Target, a Bys1 family protein from Hypocreales (possibly one domain of it): MFNKTSILAVGAALVNLASAIGHAKITNSCAFNVTAWSVGSNTAGPYLLTADGGTYDEVLTKDPTTGGRSLKITLEEDGLYNGKAQTNYAYTLDGDKVWYDLSNVFGDPFKGHKLVVASDNPACPSIVLDDGVPTGKNHVKTCESNSSVTLTLCAK

Starting binder, a 91-residue minibinder: MVTVKLDLLANEAVEFEVDGIIFAIQPDSIPNMVNVRVKDSKEPIAPEAVTVLLAEGKEFELAGKKLKIKKITIEKSEDSKIATIEIEELK

Structure prediction before any mutation:
């Protein structure tokens, strides 16, 4: 009787320790499809994010060259390689902290649409672009790296 | 050899020219990356773009041109971080 309870308690504790790293996520709430890539020392993708709820998810990664990854989003299926306007959701993983940012390159593909970066960890600061266009410099935020941080495209 | 001055803290593209092709280069939010695209050319060419590690010795190809980042000099001030980037065409 005594040994069964002790074994279960140890097993449960070990399982909990295995899930310490957060995720970077994208939810497409737009009425149109978008395409995403994860870019650092390599390029992963394309990933189709379908209209009305398509998602992308990756574990936060300390890229060996860049320290993080830029999740690049275009309206066009081959937009990364054809020089189309991009929204870039970038993060850098540094110790127990993740640093995240939202920017546009070669235009503003989500102009007129609300963009929100937020976490299920309430201690994580959000980034809100009401018109999908960054204003000023330095929208970089930081949180503990066991947090998951989601960009919502066309947020309400 | 061309030289480009890019404010790594500004979200603005700067242009440079190689063999009649105008390229635009813009910082990425990841500080050691830049985005480069074909902007214009004398001859019609297909649009192309690449994301490039901003590091000395890095080679990349765009619009049939083999390019190398030969040298980077950083000048930092209170509200700017100007990279002077020397880009060499290979062969």
């Amino acid at each position: 009787m005594f040994n069964k309870t002790s074994i279960l308690a140890v097993g449960a504790a070990l399982v909990n320790l295995a899930s310490a790293i957060g995720h970077a996520k994208i939810t497409n709430s737009c009425a149109f499809n978008v395409t995403a890539w994860s870019v650092g020392s390599n390029t992963a993708g394309p990933y189709l994010l379908t209209a009305d709820g398509g998602t992308y998810d990756e574990v936060l990664t300390k890229d060996p060259t860049t320290g993080g990854r830029s999740l690049k989003i275009t309206l066009e299926e081959d937009g990364l390689y054809n020089g189309k306007a991009q929204t870039n959701y970038a993060y850098t993983l540094d110790g127990d902290k993740v640093w995240y940012d939202l920017s546009n390159v070669f235009g503003d593909p989500f102009k007129g649409h609300k963009l929100v970066v937020a976490s299920d960890n309430p201690a994580c600061p959000s980034i809100v672009l009401d018109d999908g266009v960054p204003t000023g410099k330095n929208h970089v935020k930081t949180c503990e790296s066991n947090s998951s941080v989601t960009l919502t495209l066309c947020a309400k | 050899m061309v030289t480009v001055k890019l404010d790594l803290l500004a979200n603005e593209a700067v242009e440079f020219e190689v063999d009649g092709i105008i390229f635009a280069i813009q910082p990425d939010s990841i500080p050691n990356m830049v985005n480069v695209r074909v902007k214009d050319s004398k001859e019609p060419i297909a649009p192309e773009a690449v994301t490039v590690l901003l590091a000395e010795g890095k080679e990349f190809e765009l619009a049939g041109k083999k390019l190398k980042i030969k040298k980077i000099t950083i000048e930092k001030s209170e509200d700017s971080k100007i990279a002077t980037i020397e880009i060499e065409e290979l062969k």

The structures and outcomes below are all computed, drawn from a model's own judgment of each interface; nothing here was measured in a laboratory.

The starting binder lay across a mostly stranded face of the target. Its loop from Asp28 to Asn32 was the busiest stretch. Asp28 met the target's Ser70 and Lys72, while Ile30 lay against Thr66, Gly68, Arg69, Ser70 and Ala90. Binder strands continued the contact: Gln26, Asn35 and Arg37 reached the target's Val105 and Phe106 region, and Ala49 paired backbone to backbone with Tyr81. At one edge, the binder's Asp7 formed a salt bridge with the target's Lys137. The face therefore mixed greasy patches with polar and positively charged ones.

In each round, replacements were made in the best design so far, called the reference.

## Round 1: Asn35His

Asn35, on a binder strand, hydrogen-bonded to the target's Lys72 and packed against Val105 and Phe106. Asn35His likely disfavored complex formation, and by a large predicted margin, so the starting design remained the reference. The model did not settle on a trustworthy placement for His35, so its new contacts cannot be read. One plausible reason is that the bulkier ring was a poor substitute for a small amide beside a positively charged lysine.

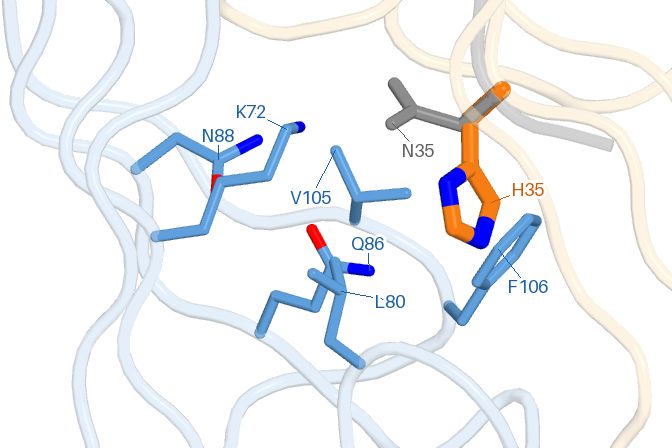
Asn35His laid onto the earlier design's pose, with the old side chain in gray, the new one in orange and target residues, including Lys72, Val105 and Phe106, in blue. The close-ups each come from a single predicted structure, whose polar contacts are dashed; the discussion ignores those that don't recur across predictions.

## Round 2: Ala24Phe

Ala24 sat on a binder strand at the fringe of the interface, only grazing the target's Phe106. Relative to the reference, Ala24Phe made the binder a roughly equivalent one in the prediction, and it was not carried forward. Phe24 still only grazed Phe106. Elsewhere, Glu48 gained backbone pairing with Tyr81 and contact with Asn82, while Arg37 lost its hydrogen bond to Gly83 and Pro47 its contact with Asn82. The added aromatic bulk probably found little target surface to cover.

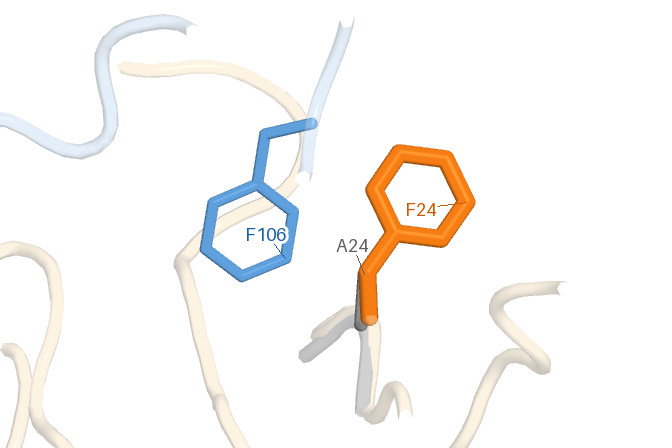
Ala24Phe beside the target's Phe106.

## Round 3: Asn32Ile/Arg37Gln/Thr51Gly

Three binder residues changed together. Asn32, in the loop, used its side chain to hydrogen-bond to the backbone of Thr65 and packed on Thr66. Arg37 did likewise with the backbone of Gly83, and lay against Gly83 and Phe106. Thr51 packed on Val39 and Lys72.

The predicted verdict on Asn32Ile/Arg37Gln/Thr51Gly was much reduced binding; the reference stood. The whole pose shifted. Ile32 had no steady target contact, Gln37 kept only Phe106, and Gly51 just brushed Thr66. Ser29 and Ile30 also lost contacts. Ile32 cannot replace a side-chain hydrogen bond, which may have contributed, but the blame cannot be divided among the three.

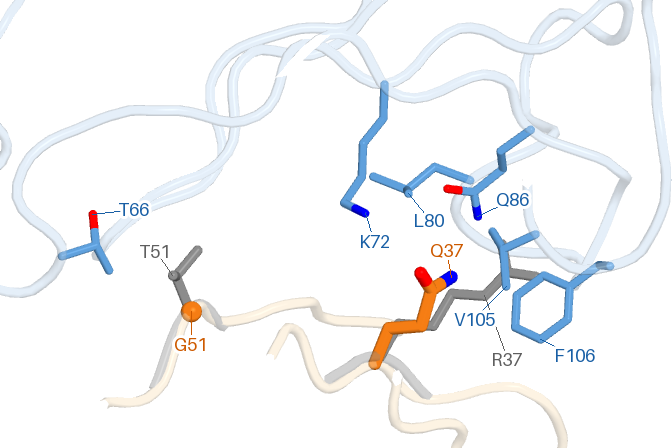
Arg37Gln and Thr51Gly, with the old binder laid onto the new pose, near the target's Thr66, Lys72, Gln86, Val105 and Phe106.

## Round 4: Ala24Asp/Arg37Ala/Glu48His

Ala24 grazed Phe106, Arg37 held Gly83 and Phe106 as before, and Glu48, on a neighboring binder strand, made light contact with Tyr81 and Gly83. What Ala24Asp/Arg37Ala/Glu48His did to predicted binding was weaken it severely, and none of the three was kept. His48 gained backbone pairing with Tyr81 and packed on Asn82, yet Ala37 kept only Phe106, and contacts from Asp28, Ile30 and Asn32 were lost. Removing the long, charged arginine side chain may have hurt, though the combination does not prove it.

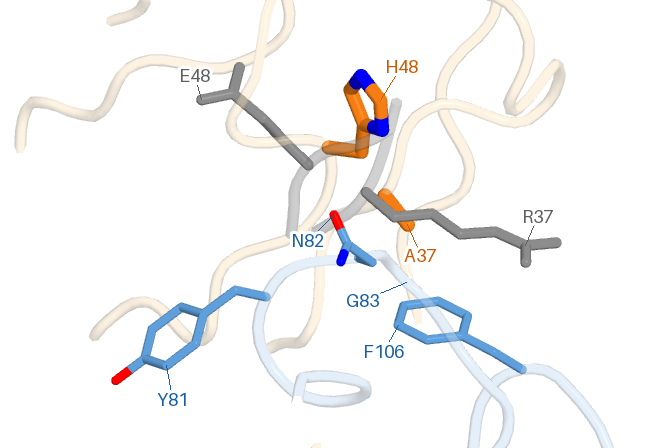
Glu48His and Arg37Ala near the target's Tyr81, Asn82, Gly83 and Phe106.

## Round 5: Gln26Leu

Gln26, on a binder strand, packed on the target's Val105 while its side chain hydrogen-bonded to the backbone of Phe106. In the evaluation of Gln26Leu, the binder was predicted to bind far more weakly than the reference, which stayed in place. No dependable pose emerged for Leu26. Leucine is similar in size but cannot hydrogen-bond through its side chain, so the lost polar contact is the likely cause.

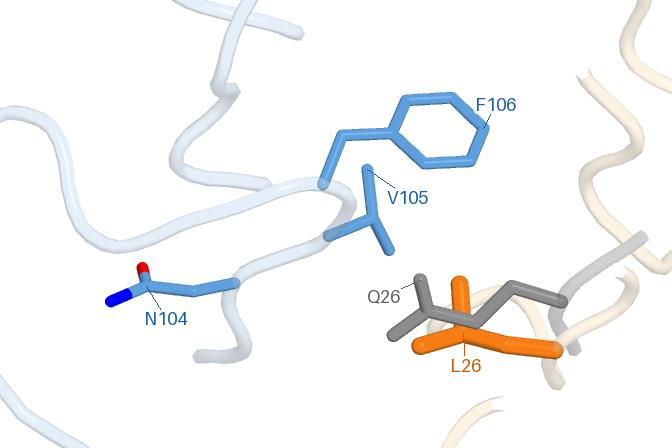
Gln26Leu near the target's Asn104, Val105 and Phe106.

## Round 6: Arg37Gln

This replacement, seen earlier in company, was now made alone. Arg37 still hydrogen-bonded to the backbone of Gly83 and packed on Gly83 and Phe106. Swap in Arg37Gln and the binder ended up a much weaker one, by prediction, so arginine stayed. The model gave no reliable placement for Gln37. Glutamine is polar but shorter and uncharged, which suggests that the positive charge, the reach or both mattered here.

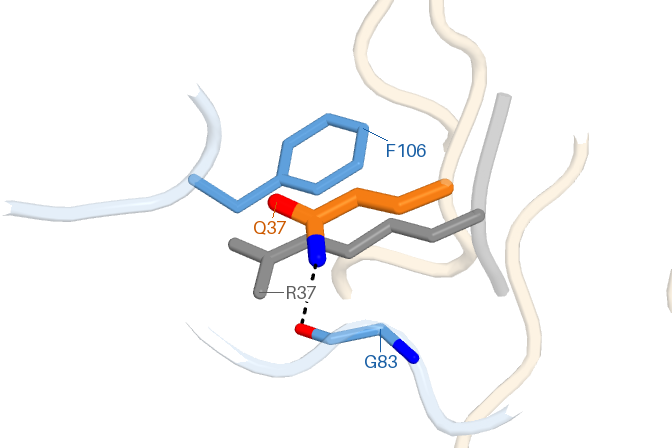
Arg37Gln near the target's Gly83 and Phe106.

## Round 7: Met33Leu

Met33 began a binder strand and packed on the target's Thr66. Met33Leu likely favored complex formation, a plain predicted gain, and it was carried forward into a new reference. Leu33 packed on the same Thr66, so the listed contacts do not explain the gain. A possible factor is that leucine is branched and less flexible than methionine while remaining just as greasy.

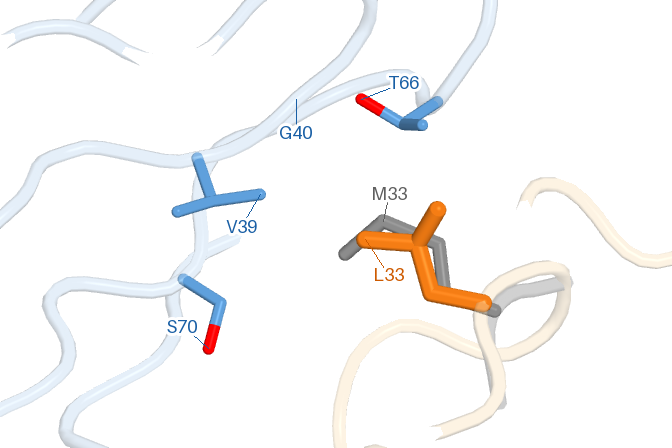
Met33Leu near the target's Val39, Gly40, Thr66 and Ser70.

## Round 8: Arg37Lys

Position 37 came up again, with Arg37 making the same contacts to Gly83 and Phe106. Relative to the reference, Arg37Lys made the binder a better one in the prediction, again by a plain margin. It joined Met33Leu in the new reference. Lys37 still packed on Gly83 and Phe106 but lacked the hydrogen bond to Gly83. Lysine preserves a long side chain and a positive charge, unlike glutamine or alanine; why it should surpass arginine is not clear from the contacts.

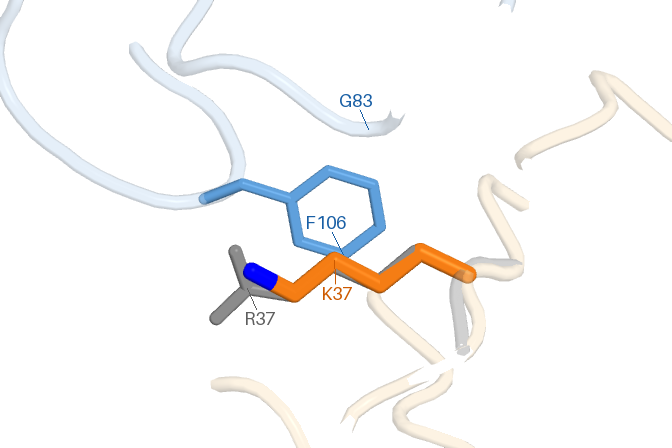
Arg37Lys near the target's Gly83 and Phe106.

## Round 9: Asn11Asp/Ser29Ala/Ala49Glu

Asn11, in a binder loop, hydrogen-bonded through its side chain to the backbone of Asn104. Ser29 lightly touched Ala90, Asp101 and Ser103, and Ala49 paired backbone to backbone with Tyr81. The predicted verdict on Asn11Asp/Ser29Ala/Ala49Glu was much reduced binding, and the reference was unchanged. Asp11 made only light contacts, Ala29 touched the same residues as before, and Glu49 exchanged the Tyr81 pairing for Gly83, Phe106 and a hydrogen bond to Gln86. Asp7 regained its salt bridge with Lys137. A large charged side chain in place of a small alanine may have disturbed the strand contact, but the three effects cannot be separated.

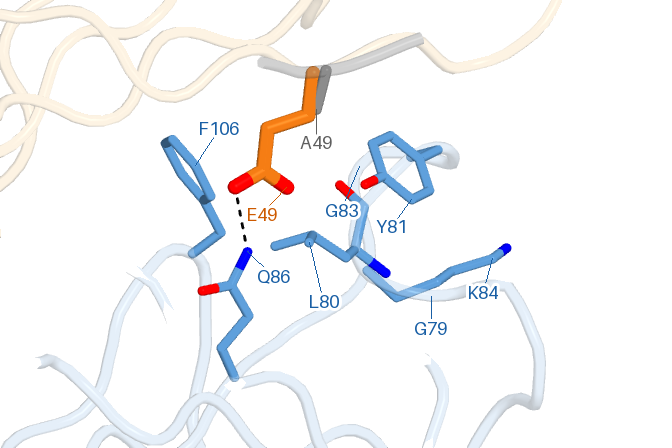
Ala49Glu near the target's Tyr81, Gly83, Gln86 and Phe106.

## Round 10: Glu48Ile

Glu48 lightly touched Tyr81, Asn82 and Gly83. What Glu48Ile did to predicted binding was weaken it greatly, so glutamate remained. Ile48 actually gained backbone pairing with Tyr81 and packed on Asn82, and Ala49 packed on Tyr81; Asn11 lost its hydrogen bond to Asn104, and Pro47 its contact with Asn82. The local contacts do not account for the drop. Losing a negative charge and placing a greasy side chain by polar Asn82 may be part of it.

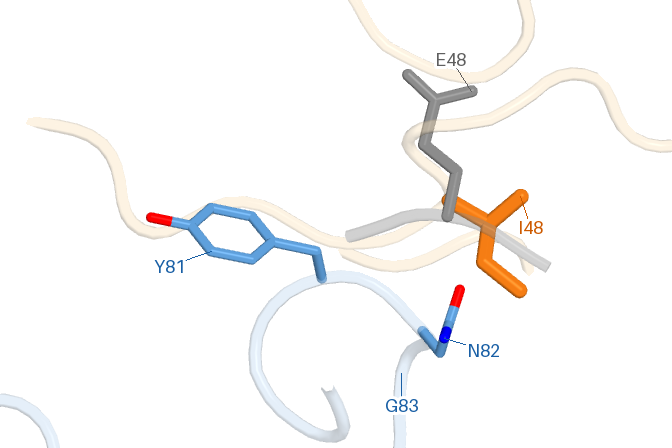
Glu48Ile near the target's Tyr81, Asn82 and Gly83.

## Round 11: Ala24Lys

Ala24 again only grazed Phe106. In the evaluation of Ala24Lys, the binder was predicted to bind about as strongly as the reference, and alanine was retained. Lys24 also only grazed Phe106. Lys37 gained a hydrogen bond to the backbone of Gly83, and Glu48 gained contacts with Tyr81 and Asn82, while Pro47 lost Asn82. Like phenylalanine before it, lysine probably sat too far out to matter much.

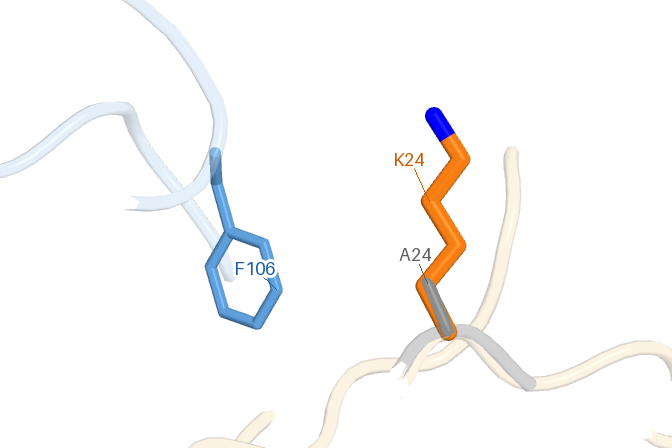
Ala24Lys beside the target's Phe106.

## Round 12: Leu9Asp

Leu9 lay in a binder loop with no steady hold on the target. Swap in Leu9Asp and the binder ended up, by prediction, binding much like the reference, so the change was not kept. Asp9 came into light contact with Lys137 and Asn138. Its negative charge suits a nearby lysine in principle, but so slight a contact would be expected to add little.

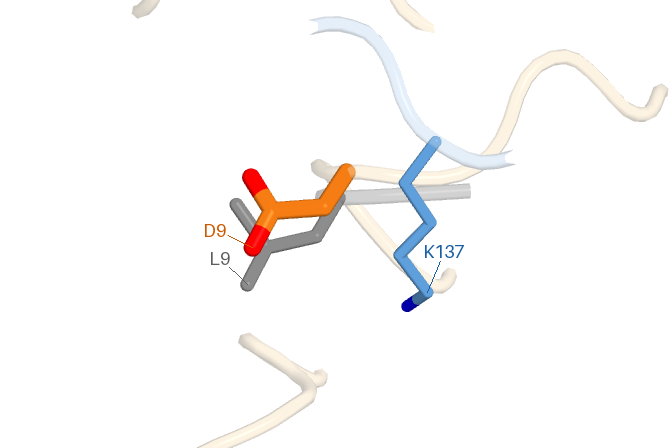
Leu9Asp near the target's Lys137.

## Round 13: Leu53Arg

Leu53, on a binder strand, packed on the target's Thr65. Leu53Arg likely disfavored complex formation, with a large predicted loss, and leucine stayed. Arg53 still packed on Thr65. Lys37, Pro47 and Glu48 even gained contacts with Gly83 or Tyr81, though Pro47 lost Asn82. The contacts thus leave the loss unexplained; a long charged group replacing a greasy one is the likeliest culprit.

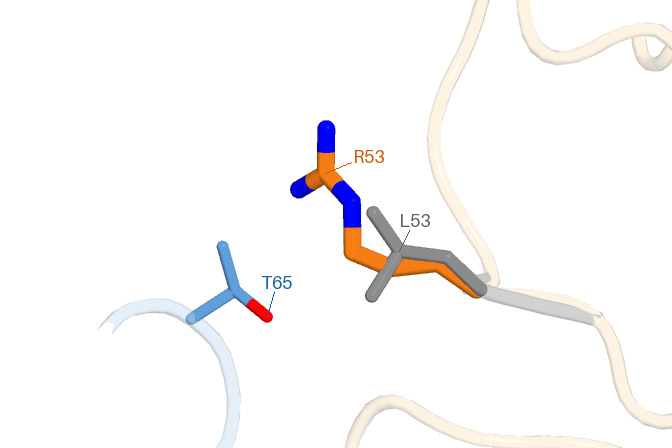
Leu53Arg near the target's Thr65.

## Round 14: Asn35Tyr

Asn35 still hydrogen-bonded to Lys72 and packed on Val105 and Phe106. Relative to the reference, Asn35Tyr made the binder a far poorer one in the prediction, and it was dropped. Tyr35 hydrogen-bonded to the backbone of Leu80 and to Gln86, and packed on Gln86, Val105 and Phe106. In exchange, its Lys72 bond disappeared, as did Asp28's hydrogen bond to Asn88. As with histidine, a larger ring appears to have been a poor stand-in for the compact amide.

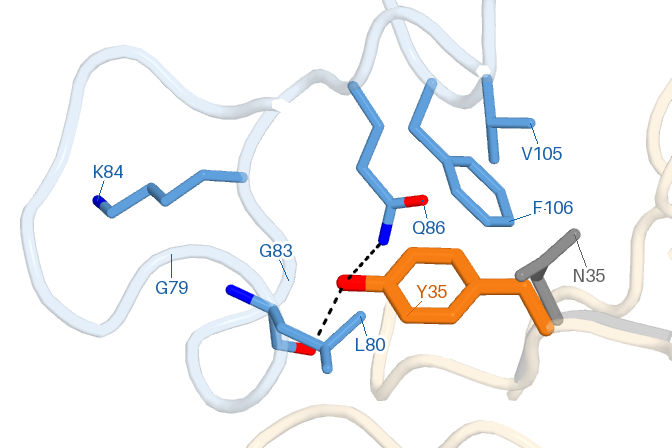
Asn35Tyr near the target's Leu80, Gln86, Val105 and Phe106.

## Round 15: Thr51Leu

Thr51, on a binder strand, packed on the target's Val39. The predicted verdict on Thr51Leu was much reduced binding, and threonine stayed. Leu51 only brushed Val39 and Lys72. Lys37 and Glu48 gained contacts, but Asp28 lost its hydrogen bond to Ser70. The bulkier leucine may simply have fitted poorly in the space threonine had filled.

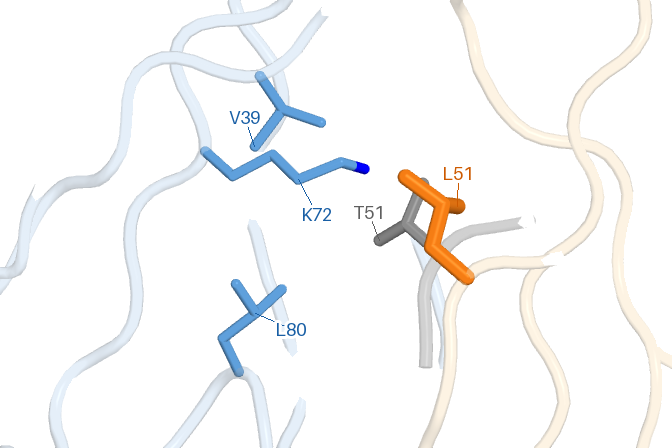
Thr51Leu near the target's Val39, Lys72 and Leu80.

## Round 16: Leu9Asp/Pro31Ile/Leu53Pro

Leu9Asp returned with two companions. Neither Leu9 nor Pro31, both in loops, had a steady target contact, while Leu53 packed on Thr65. What Leu9Asp/Pro31Ile/Leu53Pro did to predicted binding was strengthen it, by a plain margin, and all three were carried into the new reference.

Ile31 now packed on Gly68, Arg69 and Ala90, and Pro53 on Thr65 and Thr66. The backbone at Asp9 and Leu8 hydrogen-bonded to Asn138. Ile30 exchanged Thr66, Arg69 and Ser70 for Tyr91 and Thr92. Added greasy contact from Ile31 is a reasonable explanation, but only Leu9Asp had been tried alone, with little effect, so the gain belongs to the group.

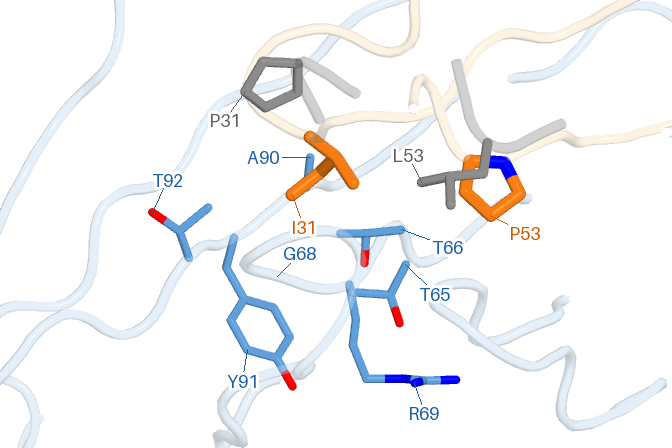
Pro31Ile and Leu53Pro near the target's Thr65, Thr66, Gly68, Arg69, Ala90, Tyr91 and Thr92.

## Round 17: Asp7Glu

Asp7, on the binder's first strand, made light contact with the target's Lys137. In the evaluation of Asp7Glu, the binder was predicted to bind far more weakly than the reference, so aspartate stayed. No dependable pose was available for Glu7. Since the charge was the same, the longer side chain is the likely problem.

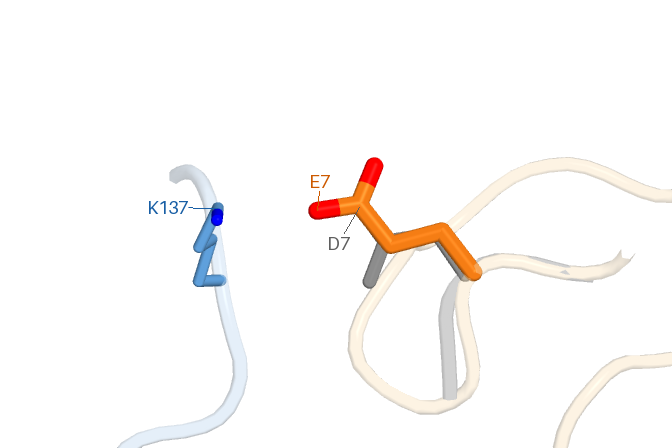
Asp7Glu laid onto the earlier design's pose, near the target's Lys137.

## Round 18: Asp28Ala

Asp28, in the central binder loop, hydrogen-bonded to Ser70 and formed a salt bridge with Lys72. Swap in Asp28Ala and the binder ended up a much weaker one, by prediction; the reference was kept. Ala28 had no steady target contact, and the Asp9 backbone lost a hydrogen bond to Asn138. Alanine can supply neither the charge nor the side-chain hydrogen bond, which fits the loss well.

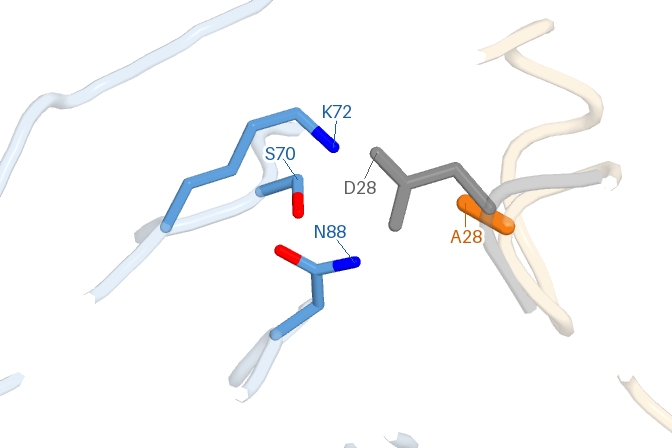
Asp28Ala near the target's Ser70, Lys72 and Asn88.

## The best design

The best design was the reference from Round 16, carrying Leu9Asp, Pro31Ile, Met33Leu, Arg37Lys and Leu53Pro. It was predicted to bind far better than the starting design, with a confidently modeled interface.

Final binder: MVTVKLDLDANEAVEFEVDGIIFAIQPDSIINLVNVKVKDSKEPIAPEAVTVPLAEGKEFELAGKKLKIKKITIEKSEDSKIATIEIEELK

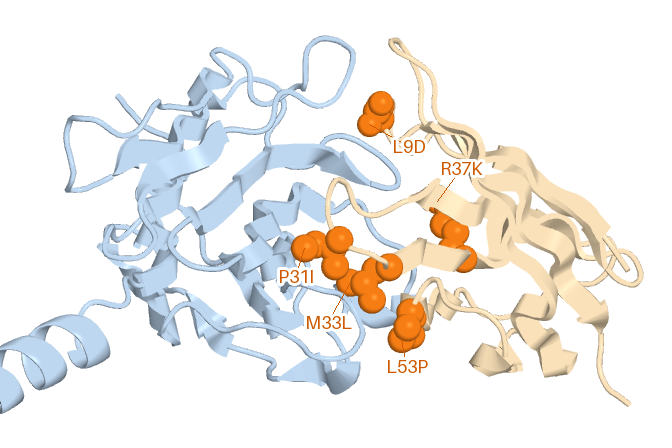
The whole final complex, with the target in pale blue, the binder in pale orange and the side chains that differ from the start as orange spheres.

## What this target wants from a binder

The predictions favored a polar framework around a greasy loop. Asp28 was central, pairing its negative charge with the target's Lys72. Asn35 also reached Lys72, and both larger rings tried there fared badly. Gln26 needed its side-chain hydrogen bonding near Val105 and Phe106. Position 37 favored a long, positive side chain, lysine over arginine; glutamine failed alone. At position 7, a short acid was favored over a longer one.

Between these, the predictions favored leucine at 33 and threonine at 51. Isoleucine at 31 and proline at 53 came with a gain, but only as part of a group. Ile30 covered Ala90, Tyr91 and Trp99 in the final model, though it was never varied. Position 24 tolerated phenylalanine or lysine, so it offered little leverage.

What the predictions advised against was arginine at 53, isoleucine at 48, and trading away the polar side chains at 26, 28 or 35. They also cautioned against counting contacts: several variants gained new ones and were still predicted to bind much more weakly.